# Tuning a nanobody against a Rhodococcus nitrite reductase small subunit

The target is the small subunit of an NAD(P)H nitrite reductase from an unclassified Rhodococcus, and the binder is a 122-residue nanobody.

Target sequence: MSVIDVRIAKLASERLEWTSVCSLSHLITGRGVAVLRSGEQGALFGLVDGTLRAVSNFDLYGCAAVISRGLVGDRKGEPIVLSPFLKQAFSLIDGRALDDESVSLPVYEVYVWAGVVQVRSTGCVVETAS

Starting nanobody: QVQLVESGGGLVQAGGSLRLSCAASGRTFSINQMGWFRQAPGKERDIVAAIRWGDGKTYYADSVKGRFTISRDNAKNTVYLQMNSLKPEDTAVYYCNALWRPGGGISYYVSWGQGTQVTVSS

In silico complex, binder last:
Amino acid sequence: MSVIDVRIAKLASERLEWTSVCSLSHLITGRGVAVLRSGEQGALFGLVDGTLRAVSNFDLYGCAAVISRGLVGDRKGEPIVLSPFLKQAFSLIDGRALDDESVSLPVYEVYVWAGVVQVRSTGCVVETAS
Amino acid sequence: QVQLVESGGGLVQAGGSLRLSCAASGRTFSINQMGWFRQAPGKERDIVAAIRWGDGKTYYADSVKGRFTISRDNAKNTVYLQMNSLKPEDTAVYYCNALWRPGGGISYYVSWGQGTQVTVSS
Repeated sequence: MSVIDVRIAKLASERLEWTSVCSLSHLITGRGVAVLRSGEQGALFGLVDGTLRAVSNFDLYGCAAVISRGLVGDRKGEPIVLSPFLKQAFSLIDGRALDDESVSLPVYEVYVWAGVVQVRSTGCVVETAS
Repeated sequence: QVQLVESGGGLVQAGGSLRLSCAASGRTFSINQMGWFRQAPGKERDIVAAIRWGDGKTYYADSVKGRFTISRDNAKNTVYLQMNSLKPEDTAVYYCNALWRPGGGISYYVSWGQGTQVTVSS
């Protein structure tokens, strides 16, 4: 996997900050990209259906930042990633471990502008954007 | 899924013009933005221009500012790229791109067209 150029964008808001993390053209469908945001490592995925999802790259079961190298798939239509260490399945929608309800990965919001992918920490997800 | 169909590519002499079109089609969706990327042989696919649907905000790569104009037809879910004063360096496969949402959804989807060849002879 190529090193991803990271652009740090300054947001003018005192709210959640968007961080530029890679070019959209660097995403390969079905493969993860490790990205850096404010000292945290995320895993960014472009899925077959065209969605972009981002979760923490840290696999709590394996104690390693490896989620971006996991295998992408689905269970009953829900997109998942299998950690390469112990084959734990995590939802790419909400980060939960499908086989252990007590474990979840942090999830990031994803946006794109002018070919640049941006992420931020999940706050309240609001369906008012239209 | 939104499908993107490009048209308008071809061979043109330096100094000439071409107009690319890209129509988005599919069931119940709303476009957030559309744009054009290009990929020359041996190079990465790079952004050329983008337009945001809600407010019409545009972006242009420095190499095309003043020569290319992106525009949209909201009723037809179509984006256009007017390319004037073409140079041999503009030779590339041009790809249409869309960021969109299905009705009722909160997640953005990315779609790419299959690409259209633009060749500018000197």

The site on the target comprises a helical patch, Leu24 to His26, and two strands with adjoining loop residues, Asp49 to Arg53 and Val110 to Gly115. Numbering runs sequentially along each chain, without an antibody scheme.

Each step mutates the best design so far, called the incumbent. All structures and outcomes here are computed, not measured.

## Step 1: Glutamate in place of Gln33

Gln33 in CDR1 hydrogen-bonds to the target backbone at Val112 and Ala114 and rests against Trp113. In the glutamate variant, predicted recognition of the target is about equal to the incumbent's, so glutamine stays.

Glu33 keeps the Trp113 contact and the Ala114 bond, but not the Val112 bond. Its similar shape probably lets it fill much the same role.

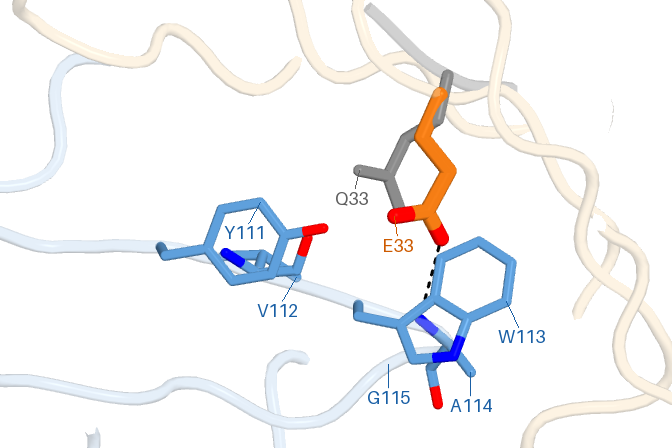
Glutamate (orange) in place of Gln33 (gray), with target residues Tyr111 to Gly115 in blue. Dashes in these pictures mark polar contacts in a single prediction; the discussion ignores those that don't recur across predictions.

## Step 2: Arginine in place of Lys57 and Tyr108, glutamate in place of Tyr109

Lys57 in CDR2 touches target Trp113. In CDR3, Tyr108 meets target Tyr111, and Tyr109 covers target Asp49 to Thr51. The predicted consequence for complex formation is a loss.

Arg57 still touches Trp113, Arg108 adds a bond to the backbone of target Val110, and Glu109 bonds to Thr51 and forms a salt bridge with target Arg53. Binder Glu44 loses its bond to target His26. The new polar contacts may not repay the cost of stripping water from charged groups.

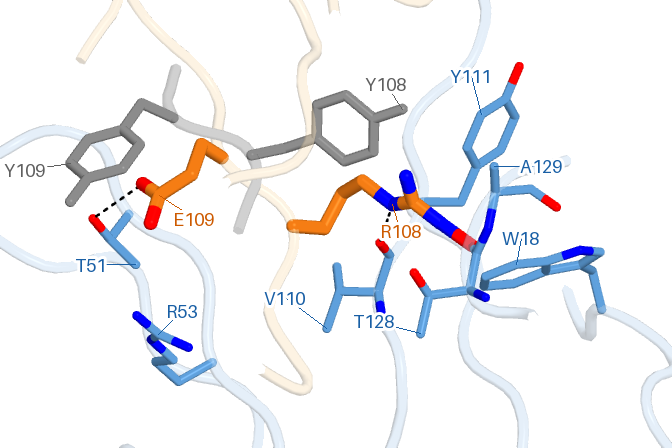
Arginine in place of Tyr108 and glutamate in place of Tyr109, with target Thr51, Arg53, Val110 and Tyr111.

## Step 3: Lysine in place of Asn32, leucine in place of Tyr59, alanine in place of Gly105

Tyr59 in CDR2 lies against target Trp113 and Ala114, while binder Asn32 and Gly105 make no steady contact. The call on modelled binding is strongly unfavorable.

No reliable complex emerges, so contacts cannot show which mutation is responsible.

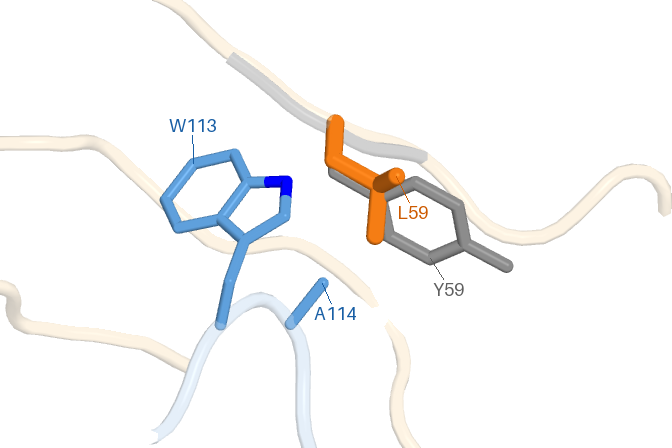
Leucine in place of Tyr59, overlaid on the incumbent's pose beside target Trp113 and Ala114.

## Step 4: Tyrosine in place of Arg52

Arg52 in CDR2 leans on target Trp113. This mutation is predicted to be sharply affinity-reducing.

The variant cannot be placed on the target with confidence. Arginine's flexible chain and flat, charged tip suit an indole ring, and a rigid tyrosine may be unable to reproduce that fit.

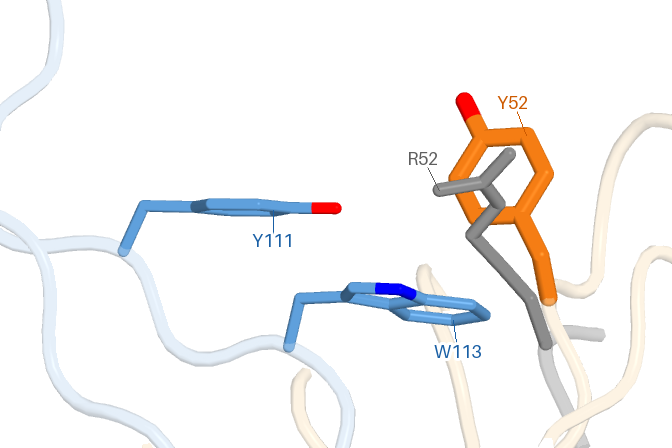
Tyrosine in place of Arg52, with target Tyr111 and Trp113.

## Step 5: Alanine in place of Gln33

Binder Gln33 touches target Trp113 and bonds to the backbone on either side of it. Given alanine, the variant is expected to fall far short of the incumbent in binding.

Its docking becomes uncertain. Since glutamate is tolerated, the likely requirement is a polar side chain long enough to reach the target backbone.

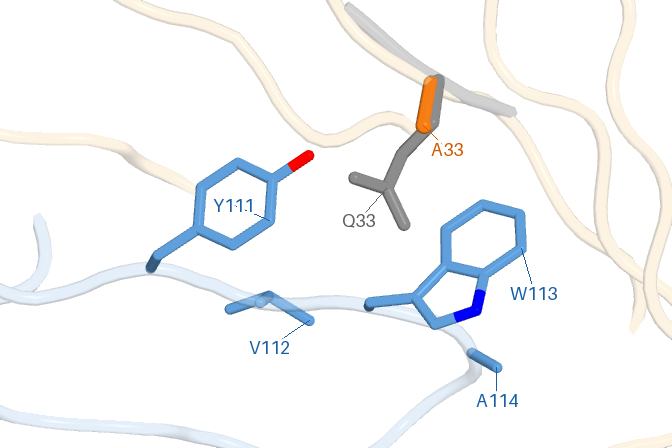
Alanine in place of Gln33, overlaid on the incumbent's pose beside target Tyr111 to Ala114.

## Step 6: Valine in place of Arg52, methionine in place of Lys57

Both original CDR2 residues contact target Trp113. In this variant, predicted recognition is far poorer than in the incumbent.

There is no dependable pose to inspect. Losing Arg52 is the natural suspect after step 4, although methionine may contribute.

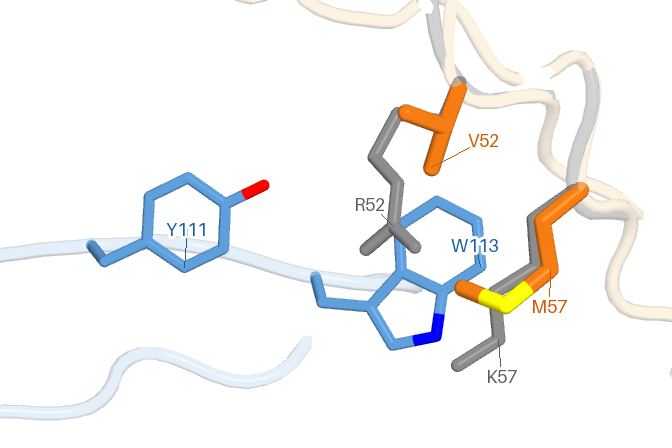
Valine in place of Arg52 and methionine in place of Lys57, overlaid on the incumbent's pose beside target Tyr111 and Trp113.

## Step 7: Leucine in place of Tyr59, phenylalanine in place of Tyr109

Binder Tyr59 covers target Trp113 and Ala114, and Tyr109 covers target Asp49 to Thr51. The computed consequence for complex formation is little difference, and both tyrosines stay.

Leu59 keeps both contacts, Phe109 lets go of Thr51, and binder Trp112 picks up target Ser25. Hydrophobic bulk seems sufficient at 59, which suggests that leucine alone does not explain step 3.

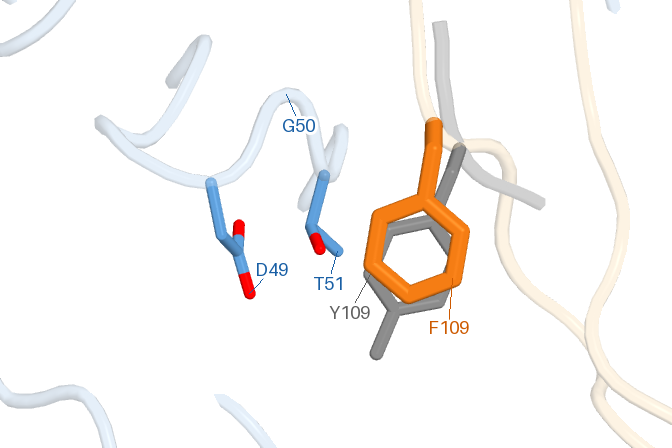
Phenylalanine in place of Tyr109, with target Asp49, Gly50 and Thr51.

## Step 8: Isoleucine in place of Asn32

Asn32 in CDR1 has no persistent contact with the target. The call on predicted binding is unfavorable.

Ile32 has none either, so contacts do not explain the result. An effect on the loop carrying Gln33 is possible.

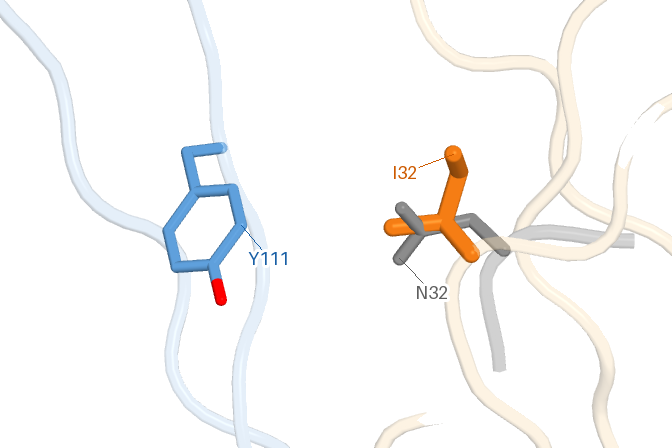
Isoleucine in place of Asn32, with target Tyr111.

## Step 9: Leucine in place of Tyr108

Tyr108 in CDR3 sits against target Tyr111. The mutation is predicted to be affinity-enhancing, and this variant becomes the incumbent.

Leu108 touches target Tyr111 and Val112 and makes a backbone-to-backbone hydrogen bond with target Leu52, while binder Tyr109 slips off Gly50. A smaller side chain probably lets CDR3 settle more comfortably along the target strand.

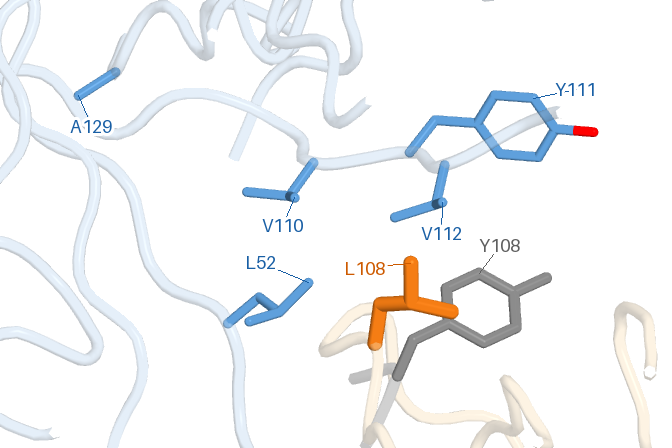
Leucine in place of Tyr108, with target Leu52 and Val110 to Val112.

## Step 10: Serine in place of Leu108

Binder Leu108 contacts target Tyr111 and Val112 and pairs with the Leu52 backbone. Given serine, the variant is expected to roughly equal the incumbent in binding, so leucine stays.

Ser108 keeps the pairing and trades the packing for a bond to the backbone of target Val110. Binder Ile106 also bonds there and touches target Glu109, while binder Phe37 and Arg45 lose packing against target Ser25. The gains plausibly offset the losses.

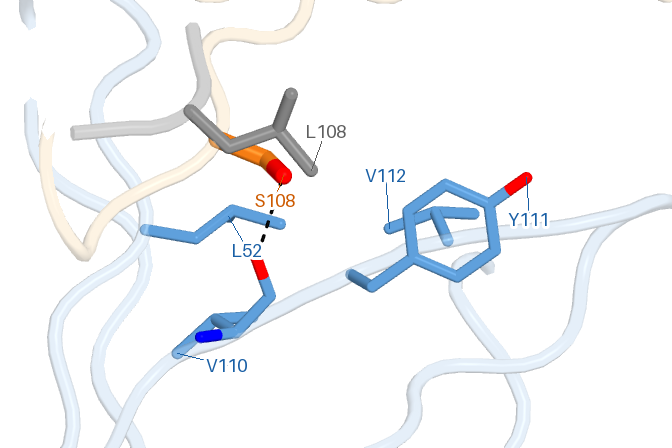
Serine in place of Leu108, with target Leu52 and Val110 to Val112.

## Step 11: Isoleucine in place of Lys57, alanine in place of Val110

Binder Lys57 touches target Trp113. The binder's own Val110, in CDR3, meets target Leu24 and Leu52 and pairs with the Gly50 backbone. Predicted recognition is improved over the incumbent, and both mutations carry forward.

Ile57 still touches Trp113. Ala110 keeps only the backbone bond, while binder Leu108 gains packing against Leu52. Alanine may ease the fit of CDR3, or isoleucine may suit the indole better, but their effects cannot be separated.

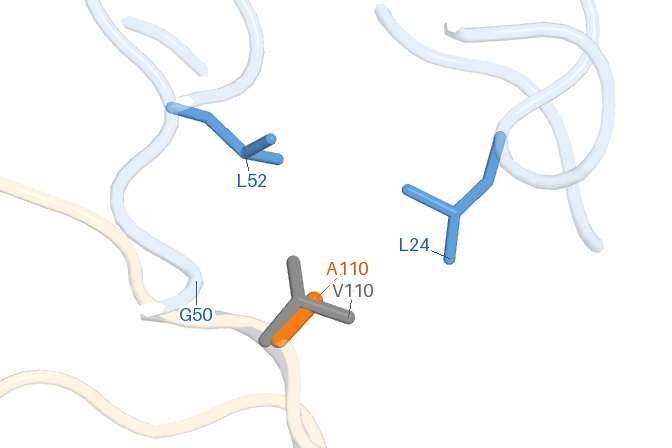
Alanine in place of binder Val110, with target Leu24, Gly50 and Leu52.

## Step 12: Glutamate in place of Gln33, tyrosine in place of Leu108

Binder Gln33 now bonds to the target's Val112 backbone and touches Trp113, while Leu108 contacts target Leu52 and Val110 to Val112. The predicted consequence for complex formation is a large loss.

Glu33 bonds to target Ala114 instead, and Tyr108 keeps leucine's contacts and adds a bond to the Val112 backbone. However, binder Arg52 loses a bond to target Tyr111, and framework Phe37 and Glu44 lose packing against the helix. Steps 1 and 9 make tyrosine the likelier cause, perhaps because its bulk shifts the binder.

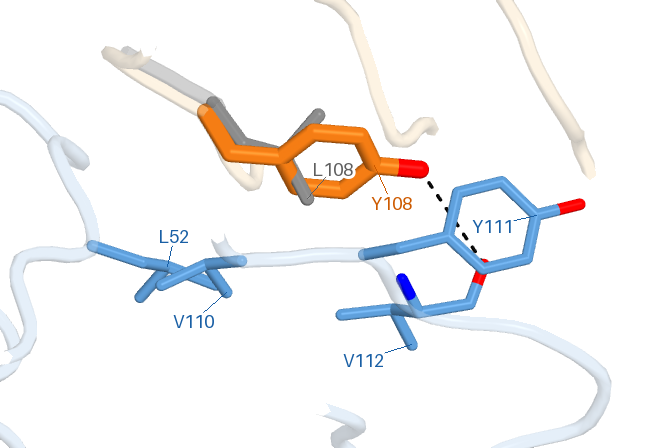
Tyrosine in place of Leu108, with target Leu52 and Val110 to Val112.

## Step 13: Alanine in place of Tyr109

In the incumbent, Tyr109 touches only target Thr51. The call on modelled binding is roughly neutral, and tyrosine stays.

Ala109 still reaches Thr51, so the ring appears dispensable. Binder Arg52 and Arg101 lose bonds to target Tyr111 and Val110, respectively, at little apparent cost, so losing the Arg52 bond is unlikely to explain step 12 alone.

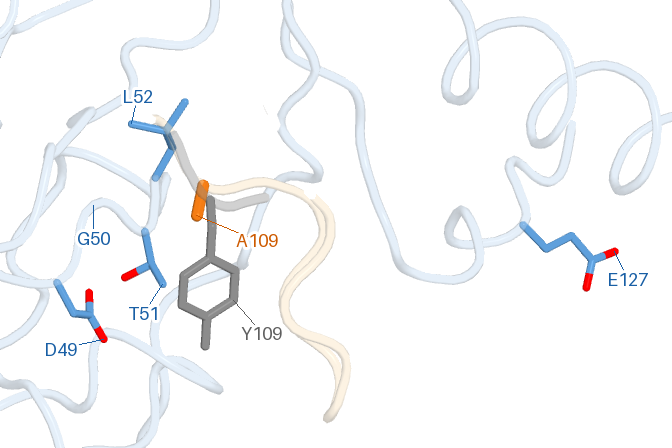
Alanine in place of Tyr109, with target Asp49 to Leu52.

## Step 14: Alanine in place of Leu99, tryptophan in place of Ile106, glycine in place of Ala110

In CDR3, Leu99 contacts target Val112, Ile106 grazes target Arg53, and Ala110 pairs with target Gly50. Together the mutations are predicted to be strongly affinity-reducing.

No trustworthy arrangement is found. Lost packing at 99, crowding at 106 and a looser backbone at 110 are all possible causes.

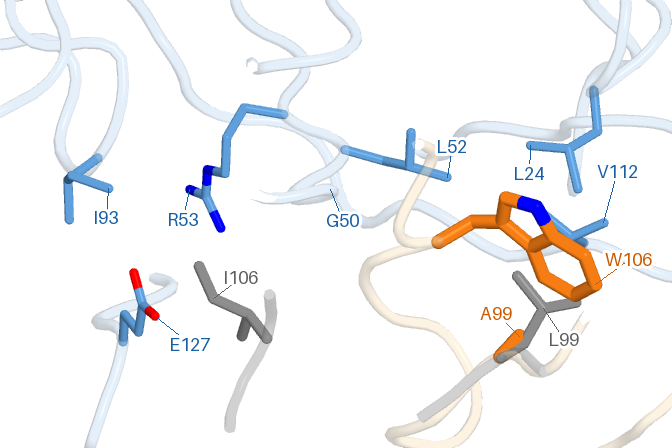
Tryptophan in place of Ile106 and alanine in place of Leu99, overlaid on the incumbent's pose with target Leu24, Leu52, Arg53 and Val112.

## Step 15: Methionine in place of Ile51, tyrosine in place of Asn97, serine in place of Leu108

Ile51 in CDR2 and Asn97 in CDR3 only brush target Trp113 and Leu24, respectively. Leu108 lies against target Leu52 and Val110 to Val112. Given these mutations, the variant is expected to fall far short of the incumbent in binding.

Met51 stays marginal, Tyr97 presses on Leu24, and Ser108 retains only the Leu52 backbone bond. Binder Glu44 loses packing against target His26. Serine is tolerated in step 10, so bulk at 97 or a disturbance at 51 may be to blame, although serine also lacks its earlier compensating bond.

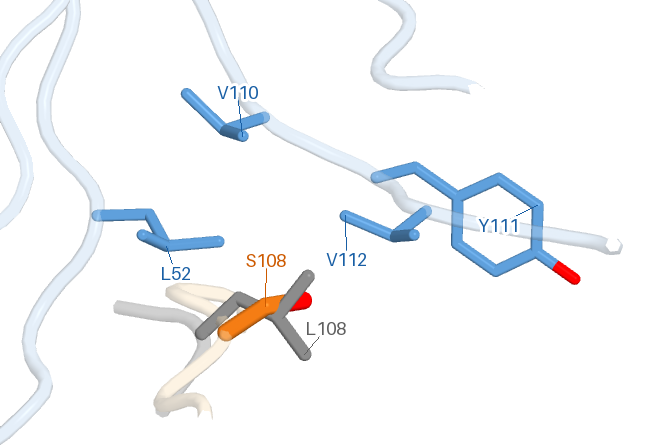
Serine in place of Leu108, with target Leu52 and Val110 to Val112.

## Step 16: Lysine in place of Tyr59, threonine in place of Gly105

Binder Tyr59 rests on target Trp113 and Ala114, while Gly105 has no steady partner. In this variant, predicted recognition is poorer than in the incumbent.

Lys59 keeps both contacts and Thr105 gains none. Binder Gln33 and Ala50 pick up Ala114, but framework Phe37, Glu44 and Arg45 lose packing against the target helix. Lysine may cover the nonpolar patch less well, or CDR3 may need the flexibility of Gly105, which step 3 also replaces.

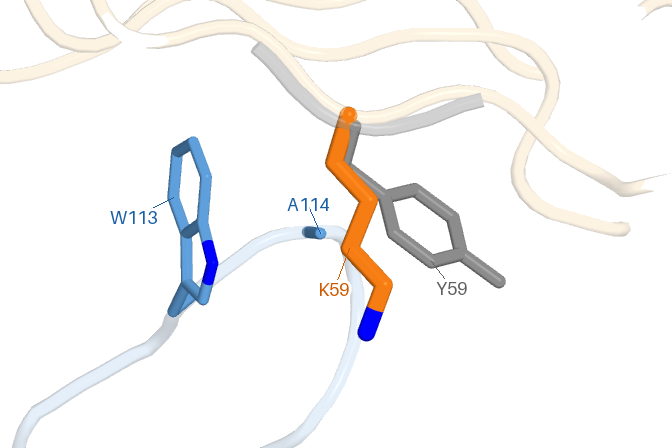
Lysine in place of Tyr59, with target Trp113 and Ala114.

## Step 17: Glutamate in place of Gln33, isoleucine in place of Leu99, threonine in place of Tyr109

Binder Gln33 engages target Val112 and Trp113, Leu99 touches Val112, and Tyr109 touches target Thr51. The predicted consequence for complex formation is a gain, and all three mutations are kept.

Glu33 lies against Val112 and Trp113 and bonds to the target backbone at Trp113 and Ala114. Ile99 holds Val112, Thr109 meets Gly50 and Thr51, and binder Ala110 reaches target Leu24. A few contacts lapse, including that of binder Ile47 with target Gly115. A carboxylate suits backbone NH groups, but glutamate alone is neutral in step 1, so the benefit may depend on the surrounding mutations.

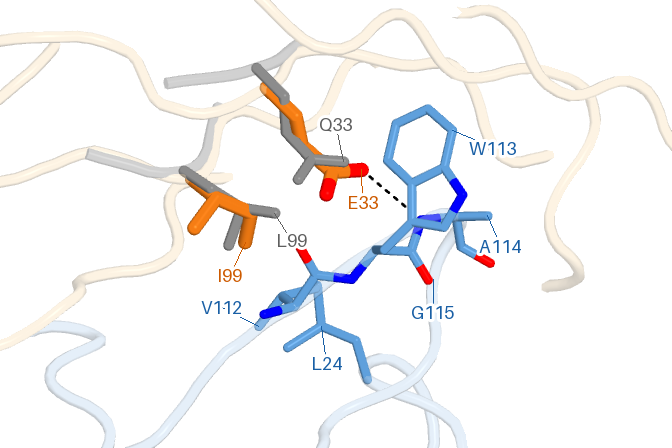
Glutamate in place of Gln33 and isoleucine in place of Leu99, with target Leu24 and Val112 to Gly115.

## The final design

The best design overall comes from step 17 and carries Glu33, Ile57, Ile99, Leu108, Thr109 and Ala110. It is predicted to bind far better than the starting nanobody, and its interface is modelled with confidence.

Final sequence: QVQLVESGGGLVQAGGSLRLSCAASGRTFSINEMGWFRQAPGKERDIVAAIRWGDGITYYADSVKGRFTISRDNAKNTVYLQMNSLKPEDTAVYYCNAIWRPGGGISLTASWGQGTQVTVSS

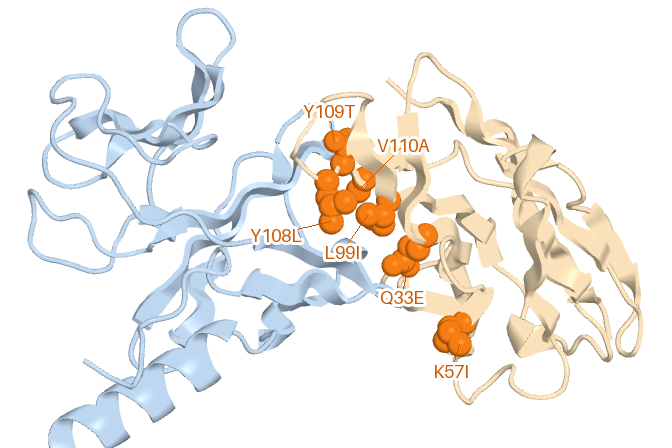
The final complex, with the target pale blue, the binder pale orange and side chains that differ from the start as orange spheres.

## What this target wants from a binder

Around target Trp113 and Ala114, the predictions favor glutamine or glutamate at binder position 33 to reach the backbone, arginine at 52 against the indole, and tyrosine or leucine at 59 as cover. Isoleucine is accepted at 57, though it is not among the final contacts.

In CDR3, they favor a branched hydrophobic residue at 99 against target Val112, and backbone pairing from 108 and 110 to target Leu52 and Gly50. Modest side chains suit this stretch: leucine or serine at 108, alanine at 110, and no need for a ring at 109. The final model also keeps binder Ser107 bonded to target Arg53, with framework Phe37, Glu44, Arg45 and Trp112 holding the helix, although no step mutates these residues.

The predictions argue against alanine at 33, replacing Arg52, isoleucine at 32 and tyrosine at 108. Less certainly, because the evidence comes from combined mutations, they also disfavor charges at 59, 108 and 109, large aromatics at 97 and 106, and replacing Gly105.